Side-chain swaps in a nanobody modelled against rice DPE2

The target was the CBM20 domain of the 4-alpha-glucanotransferase DPE2 from Oryza sativa subsp. japonica.

Target sequence: KKSLNTVTLVFKLPYYTQWGQSLLIAGSEPALGSWNVKQGLSLSPVHQGNELIWSGRVSVATGFTCQYNYYVVDDNKNVLRSESGEKRKLVLPEGVQDGDVVEIRDWWQ

Starting nanobody, numbered sequentially along the chain: QVQLVESGGALVQPGGSLRLSCAASGFTVSTYSMRWYRQAPGKEREWVAGIYSDESYTSYEDSVKGRFTISRDDARNTVYLQMNSLKPEDTAVYYCAKLEQVSRGEPTWYWGQGTQVTVSS

This is the structural model for those sequences.
């Protein structure tokens, strides 16, 4: 009988925002909105010392792979700023097993 | 320069308790996710528990839930695994692990040398 094989991804991005701005991930997979920013993963801010860290969680299958980017958005999810260059790529490494949590640390590029 | 050194493994009777320690150097344990794995003879290495950065969020493999507790002591830069109600099937070498995952570059595993836990009458 097949067991559930899911992993929780936790994205973390240090980024200072102005009032009314927030961070969001859009990416290739449905869990990240299939590149539709309005359907992307909204991040929540947490203060850690002198840093503002934007964090979000999503459950995915083991072996998950995707492309994604970070976006600065307003309250209506209009894109105010997007990352330039090639899309980020995520491949879960071997050894990550059902029930684990993988933290992805990124910096705005 | 990342080093992980496990200790505390022993021979114990069923129903007994042990606390394993993982002393880390070369990085700060509170800023990374840390994990315990175990490997029984003839079996694949399996994930046991994880403790994650900044909020002490923890996660456990089903067979150890309620019996094992992962924790950390930031002042000593050390991760612990408290194992209660030990069973013969918990017999294994226990490894401390760190996974470094970023969106650019190869994800990297760091492992300790392991510590032997034997649960036997």
């Amino acid at each position: 009988k097949k067991s559930l094989n899911t992993v929780t991804l936790v994205f973390k991005l240090p980024y200072y925002t102005q009032w009314g701005q927030s961070l969001l991930i859009a990416g290739s997979e449905p869990a990240l909105g299939s590149w539709n920013v309005k359907q992307g993963l909204s991040l929540s801010p947490v203060h850690q010392g002198n840093e503002l860290i934007w964090s979000g969680r999503v459950s995915v299958a083991t072996g998950f792979t995707c492309q994604y980017n970070y976006y600065v958005v307003d309250d209506n999810k209009n894109v105010l700023r997007s990352e330039s260059g090639e899309k980020r790529k995520l491949v879960l490494p071997e050894g990550v097993q059902d029930g684990d949590v993988v933290e992805i640390r990124d910096w705005w590029q | 320069q990342v080093q992980l050194v496990e200790s505390g493994g022993a021979l114990v009777q069923p129903g007994g308790s042990l606390r394993l320690s993982c002393a880390a150097s070369g990085f700060t344990v509170s800023t990374y996710s840390m994990r315990w794995y175990r490997q029984a003879p003839g079996k694949e290495r399996e994930w046991v528990a994880g403790i994650y950065s900044d909020e002490s969020y923890t996660s456990y493999e089903d067979s150890v839930k309620g019996r094992f507790t992962i924790s950390r002591d930031d002042a000593r830069n050390t991760v612990y695994l408290q194992m209660n109600s030990l069973k013969p099937e918990d017999t294994a070498v226990y490894y401390c692990a760190k996974l470094e995952q970023v969106s650019r570059g190869e994800p990297t595993w760091y492992w300790g040398q392991g510590t032997q836990v034997t649960v036997s009458s």

Every structure and effect on binding described here was predicted by computer, and none was measured in a laboratory.

The first mutant, Y52K+W109M, was predicted to bind far worse than the starting nanobody, which remained the current lead. In CDR2, Y52 had hydrogen-bonded to target D100 and the V101 backbone, while W109 in CDR3 had bonded to the target E94 backbone and rested against G95 and V96. Losing both aromatic rings probably removed much support, but the mutant could not be placed reliably, and neither swap could be blamed alone.

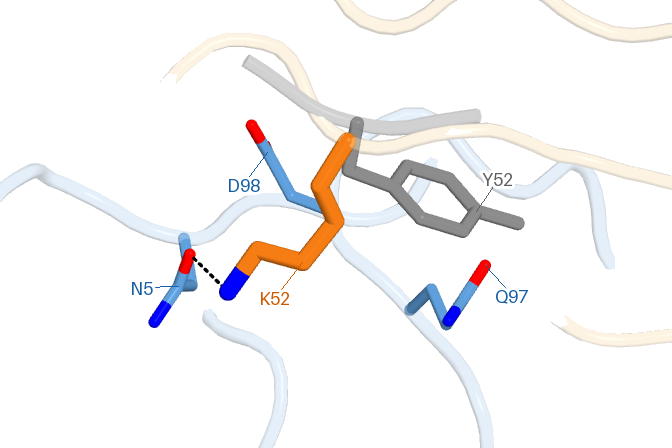
Y52K near target N5, Q97 and D98, with the old binder overlaid on the new pose, the old side chain gray, the new one orange and target residues blue. The close-ups each come from a single predicted structure, whose polar contacts are dashed; the description keeps to bonds found in a majority of the models.

T31S+S53E was expected to be a weaker binder than the current lead. Binder position 31 kept its backbone hydrogen bond to target R105. In CDR2, S53 had hydrogen-bonded to target K12, E103 and R105. Glutamate formed a salt bridge with K12 but brought negative charge close to E103, suggesting that a neutral hydroxyl better suited this patch of mixed charges.

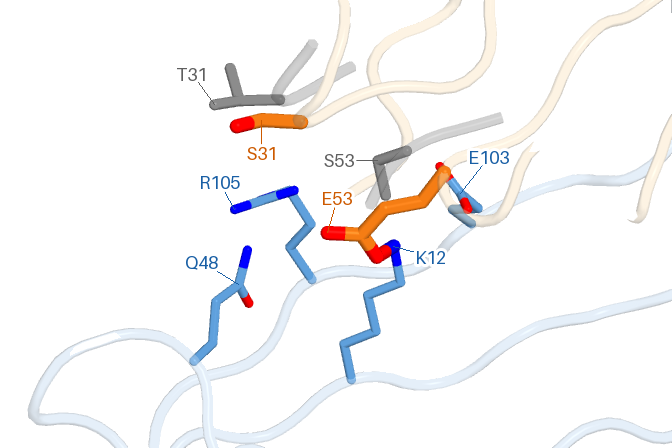
T31S+S53E with target K12, Q48, E103 and R105.

Q101P+V102R, in CDR3, was predicted to bind far worse. Binder Q101 had only grazed target R105, and binder V102 had no steady partner, so lost contacts did not explain the result. No dependable binding arrangement emerged. Proline may have distorted the loop, or arginine may have been hard to accommodate.

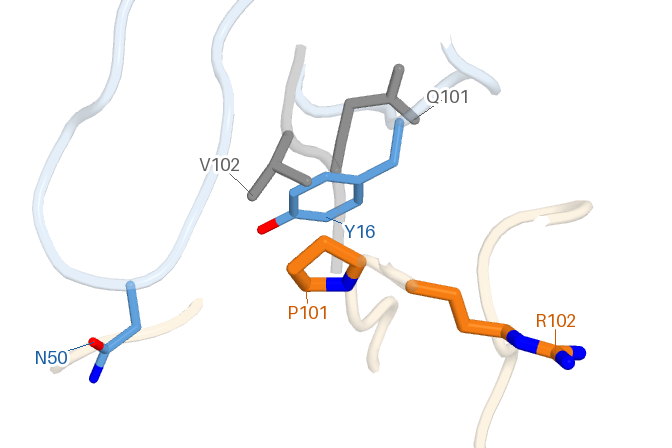
Q101P+V102R near target Y16 and N50, with the old binder overlaid on the new pose.

The CDR1 swap S33N was expected to give a weaker binder. Serine had lightly brushed target E103. With asparagine, the nanobody sat differently on the domain, and the new side chain lay against target P14, E51 and W107 while hydrogen-bonding to Q48 and E51. Richer contacts at one residue did not mean a better interface overall.

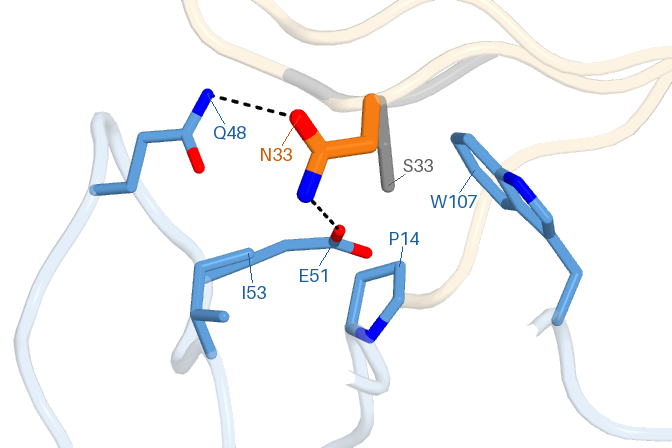
S33N with target P14, Q48, E51, I53 and W107, with the old binder overlaid on the new pose.

S53E alone was predicted to bind worse. Serine's side-chain hydrogen bonds again gave way to a salt bridge, this time with target R105, and the glutamate again lay near target E103. Whichever positive partner it found, the neighboring negative charge remained, making repulsion a plausible cost in both mutants.

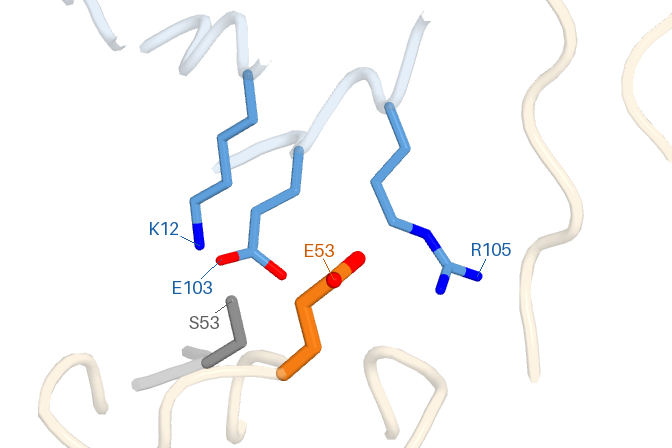
S53E with target K12, E103 and R105.

With Q101D, the nanobody was expected to be a much weaker binder. Glutamine's faint contact with target R105 could hardly account for this, and the aspartate mutant had no reliable placement to inspect. The swap showed that a CDR3 position could be sensitive while scarcely meeting the target.

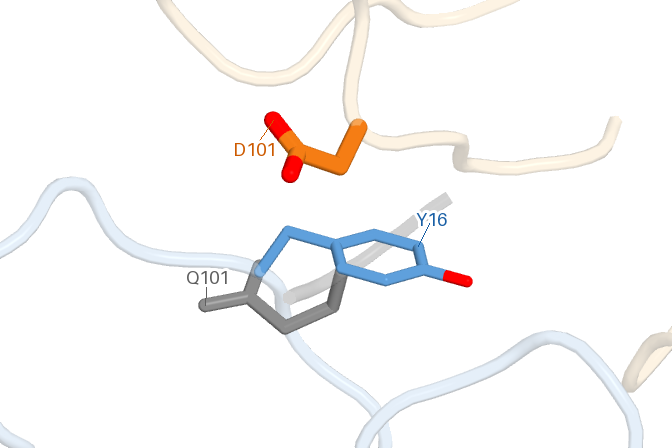
Q101D near target Y16, with the old binder overlaid on the new pose.

S103G, further along CDR3, was predicted to bind worse. Serine had leaned against target Y68 and hydrogen-bonded to D106, whereas glycine made only backbone bonds, to target K89 and D106. Binder S53 also lost its backbone bond to target E103. A more flexible loop may have contributed.

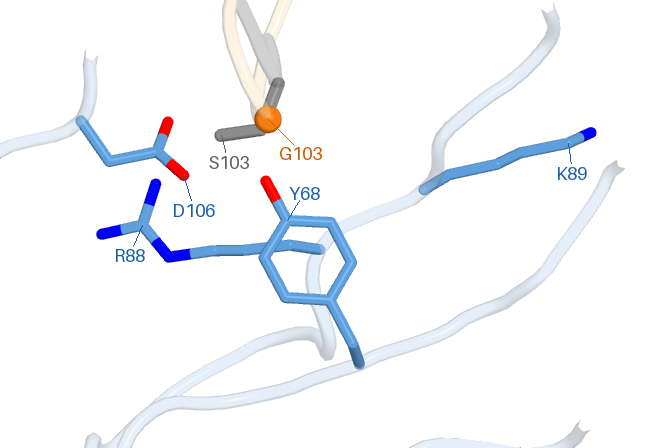
S103G with target Y68, R88, K89 and D106.

P107L was predicted to bind better and became the current lead. Both residues at this CDR3 position rested against target P93, a natural partner for a nonpolar side chain. Elsewhere, binder Q101 gained a hydrogen bond to the target R105 backbone, while binder S103 let go of target Y68 and D106. Removing proline's constraint may have let the loop settle differently while keeping its hydrophobic contact.

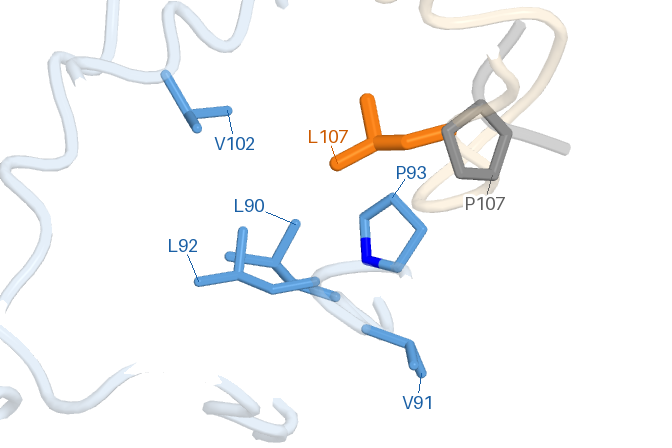
P107L with target L90, V91, L92, P93 and V102.

Q101F was expected to be a weaker binder than this new lead. The glutamine's hydrogen bond to the target R105 backbone disappeared, and phenylalanine only skimmed target I104 and D106. The ring apparently offered too little nonpolar contact to replace the amide.

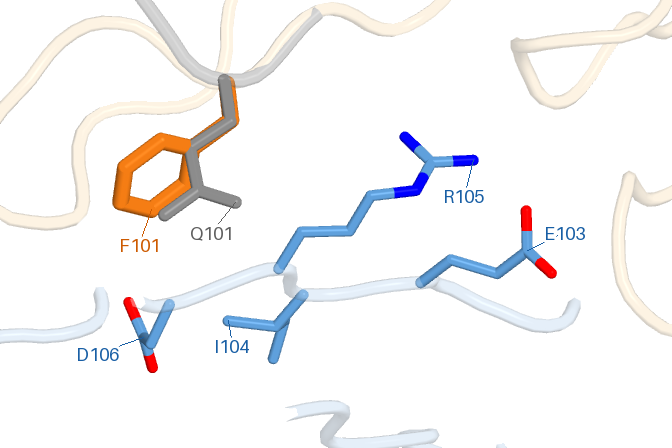
Q101F with target E103, I104, R105 and D106.

Q101P+W109L was predicted to bind far worse. It removed the side chains that had bonded to the target backbone at R105 and E94, including the broad ring covering target G95 and V96. The resulting complex was too uncertain to interpret, and the swaps' separate costs remained unknown.

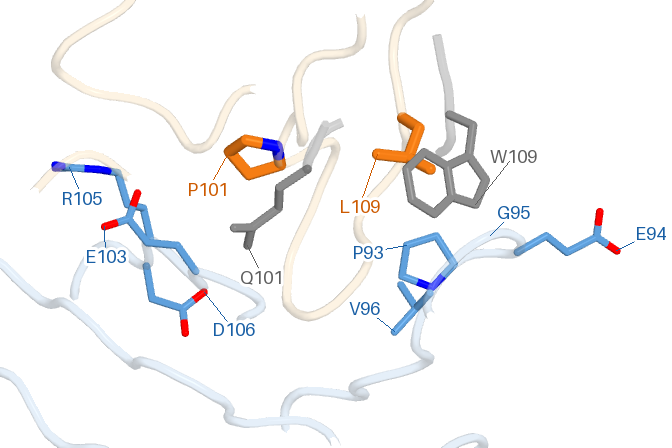
Q101P+W109L with target P93 through V96, E103, R105 and D106.

S33N+Y52I was expected to be a stronger binder, and both swaps joined P107L in the current lead. Where serine had hardly reached target E103, asparagine lay against it and hydrogen-bonded to the target V101 backbone. Isoleucine kept tyrosine's nonpolar contact with V101 but gave up its bonds to that backbone and to target D100. Because S33N alone had fared worse in the starting nanobody, the smaller residue at 52 may have made room for asparagine to take over the backbone bond. Y52I was never tried alone.

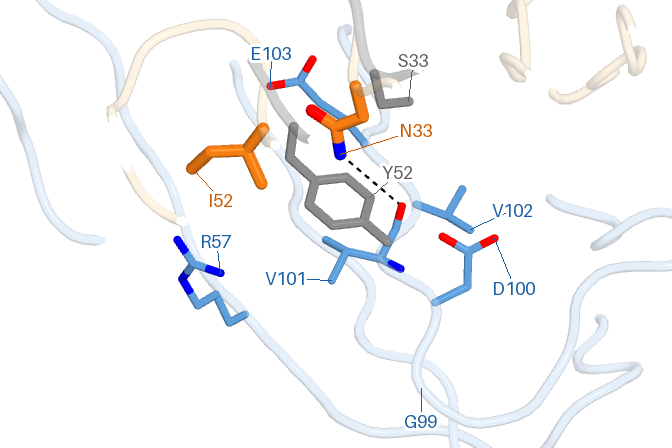
S33N+Y52I with target R57 and G99 through E103.

N33I+S59I was predicted to bind far worse. Binder I33 touched target V101 and E103 but lacked asparagine's hydrogen bond. In CDR2, I59 pressed against target D100 and V101, where serine had made little contact. Framework residue Y37 also lost its contacts with target Q97 and D100, bonding to the G95 backbone instead. The added hydrophobic bulk may have displaced useful polar interactions.

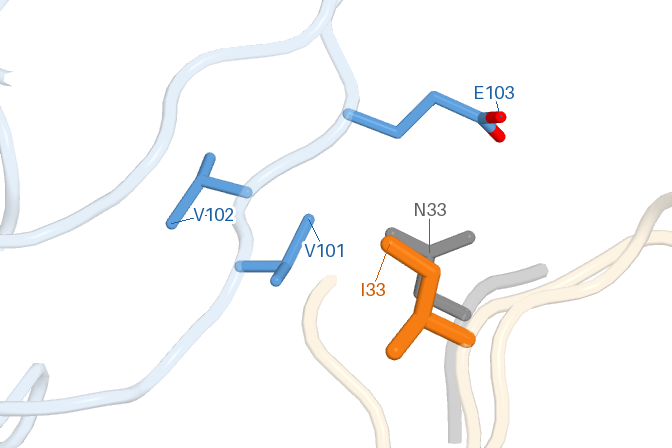
N33I with target V101, V102 and E103.

Y57Q+R104Y was predicted to bind about as well as the current lead and was not kept. Binder Q57 turned tyrosine's glancing contact with target R57 into a hydrogen bond, while binder position 104 stayed at the fringe, near target K89. Binder N33 lost contact with target E103, so gains and losses may have cancelled.

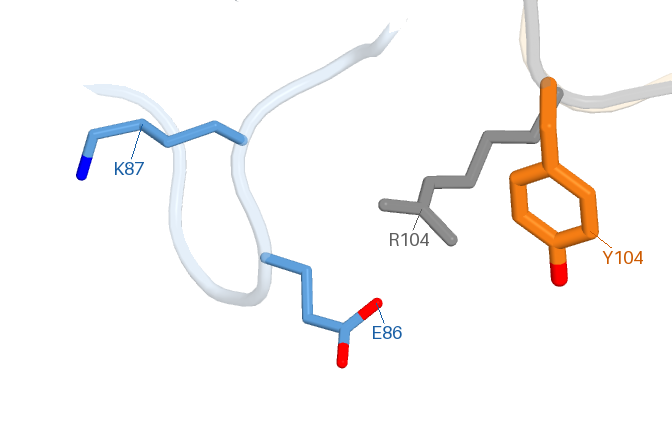
R104Y with target E86 and K87.

The CDR3 swap L99T was expected to make a weaker binder. Leucine had nestled against target V102, but the shorter, more polar threonine scarcely reached it or P93. Loss of hydrophobic contact was a likely cause, although the salt bridge from binder D54 to target K12 also disappeared.

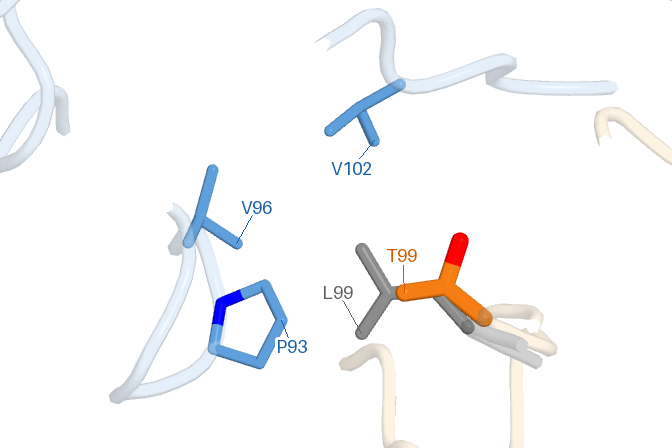
L99T with target P93, V96 and V102.

T31I left predicted binding essentially unchanged and was not carried forward. In the current lead, this CDR1 threonine only brushed target E103 and R105. Isoleucine bonded to R105 through its backbone, which required no particular side chain. The bridge from binder D54 to target K12 was lost here too, suggesting that its loss alone need not be costly.

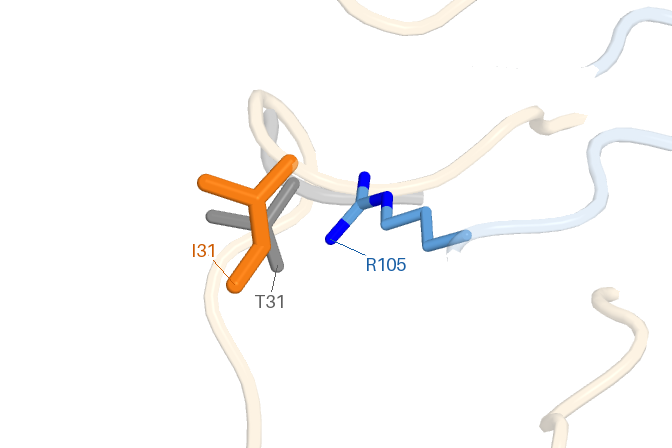
T31I with target R105.

R104N was predicted to bind slightly better and entered the current lead. Arginine had hovered near target E86, K87 and K89, and asparagine was similarly peripheral beside R88 and K89. Binder Y37 gained a hydrogen bond to the target G95 backbone. Removing positive charge near a mostly basic stretch might have helped, but the mutant containing R104Y had shown no gain, so the reason remained unclear.

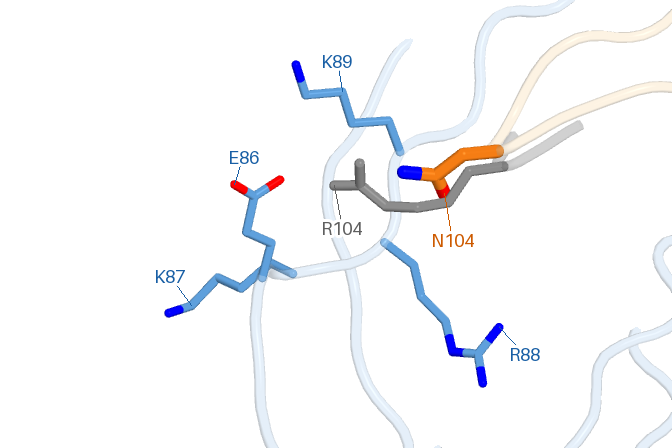
R104N with target E86, K87, R88 and K89.

L99I was expected to be neither a stronger nor a weaker binder, leaving the current lead in place. Isoleucine preserved leucine's contact with target V102. Set beside the threonine result, this suggested that the position needed enough nonpolar bulk and could tolerate different branching.

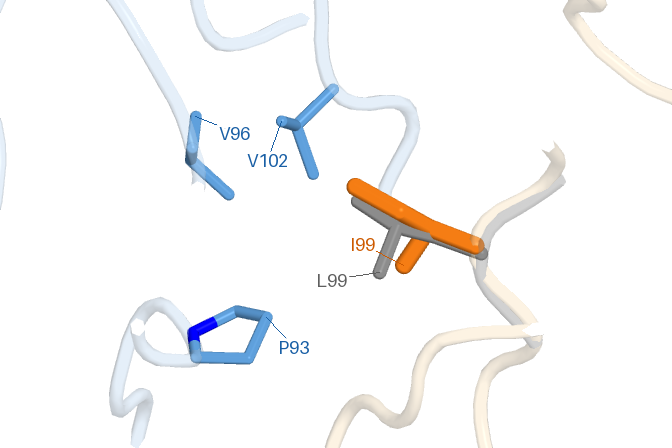
L99I with target P93, V96 and V102.

T31I+Q101F was predicted to bind worse. Binder position 31 retained its backbone bond to target R105. Phenylalanine lay against target I104 but sacrificed glutamine's hydrogen bonds to target D106 and the R105 backbone. Since T31I alone had been neutral and Q101F alone unfavorable in earlier leads, phenylalanine was the likelier cause.

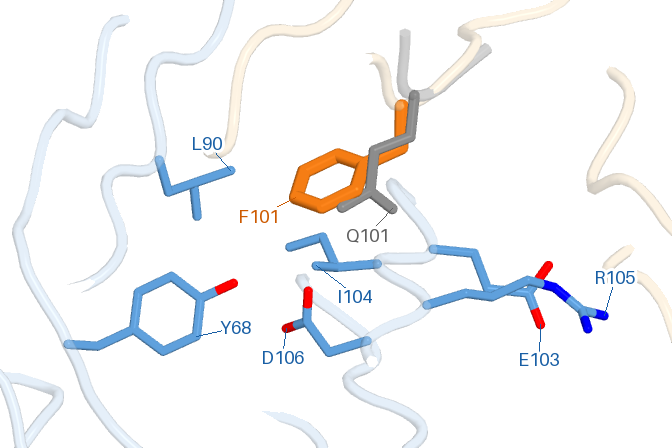
Q101F with target Y68, L90 and E103 through D106.

R35H, in CDR1, was expected to be a much weaker binder. Arginine had formed a salt bridge with target D100 and a hydrogen bond to the V101 backbone. Histidine, shorter and usually uncharged, managed only a hydrogen bond to D100, and binder Y37 lost its bonds to target Q97 and D100. Both reach and charge probably mattered.

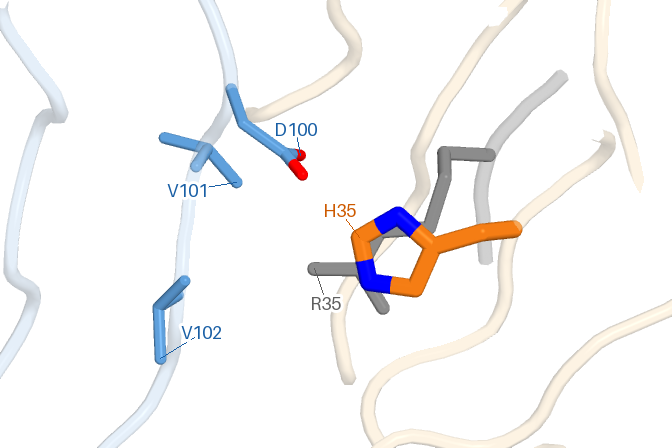
R35H with target D100, V101 and V102.

The best design overall carried S33N+Y52I+R104N+P107L. It was predicted to bind far better than the starting nanobody, with moderate confidence in the modelled interface.

Final sequence: QVQLVESGGALVQPGGSLRLSCAASGFTVSTYNMRWYRQAPGKEREWVAGIISDESYTSYEDSVKGRFTISRDDARNTVYLQMNSLKPEDTAVYYCAKLEQVSNGELTWYWGQGTQVTVSS

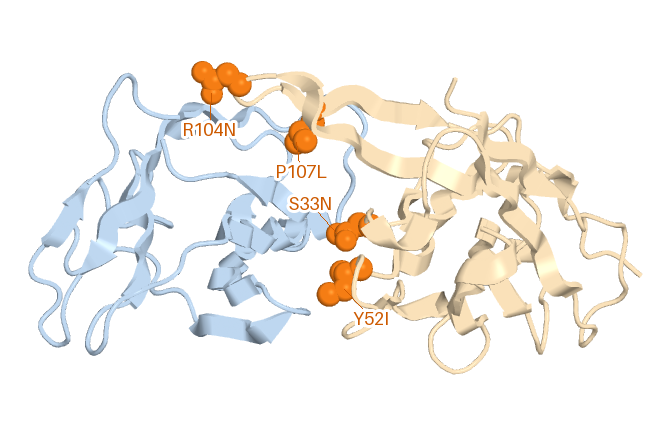
The whole final complex, with the target pale blue, the binder pale orange and side chains that differ from the start as orange spheres.

The predictions favored a binder that met the target's P93 to D100 loop and the following strand with well-placed polar groups and nonpolar support. On the binder, the clearest preferences were for a long, positive R35 opposite target D100, a small, neutral S53 beside target E103, and the Q101 amide near target R105 and D106. Nonpolar contact came from leucine or isoleucine at binder position 99 against target V102, and leucine at 107 against target P93 and I104. Binder N33 and I52 were favored as a pair. The binder's aromatic Y37, W47 and W109 lined the target loop, although the first two were never varied and W109 was changed only alongside other swaps.

The predictions disfavored glutamate at binder position 53, histidine at 35, threonine at 99, glycine at 103, aspartate or phenylalanine at 101, both combinations containing Q101P, and isoleucines together at 33 and 59. Binder positions 31, 57 and 104 appeared more forgiving.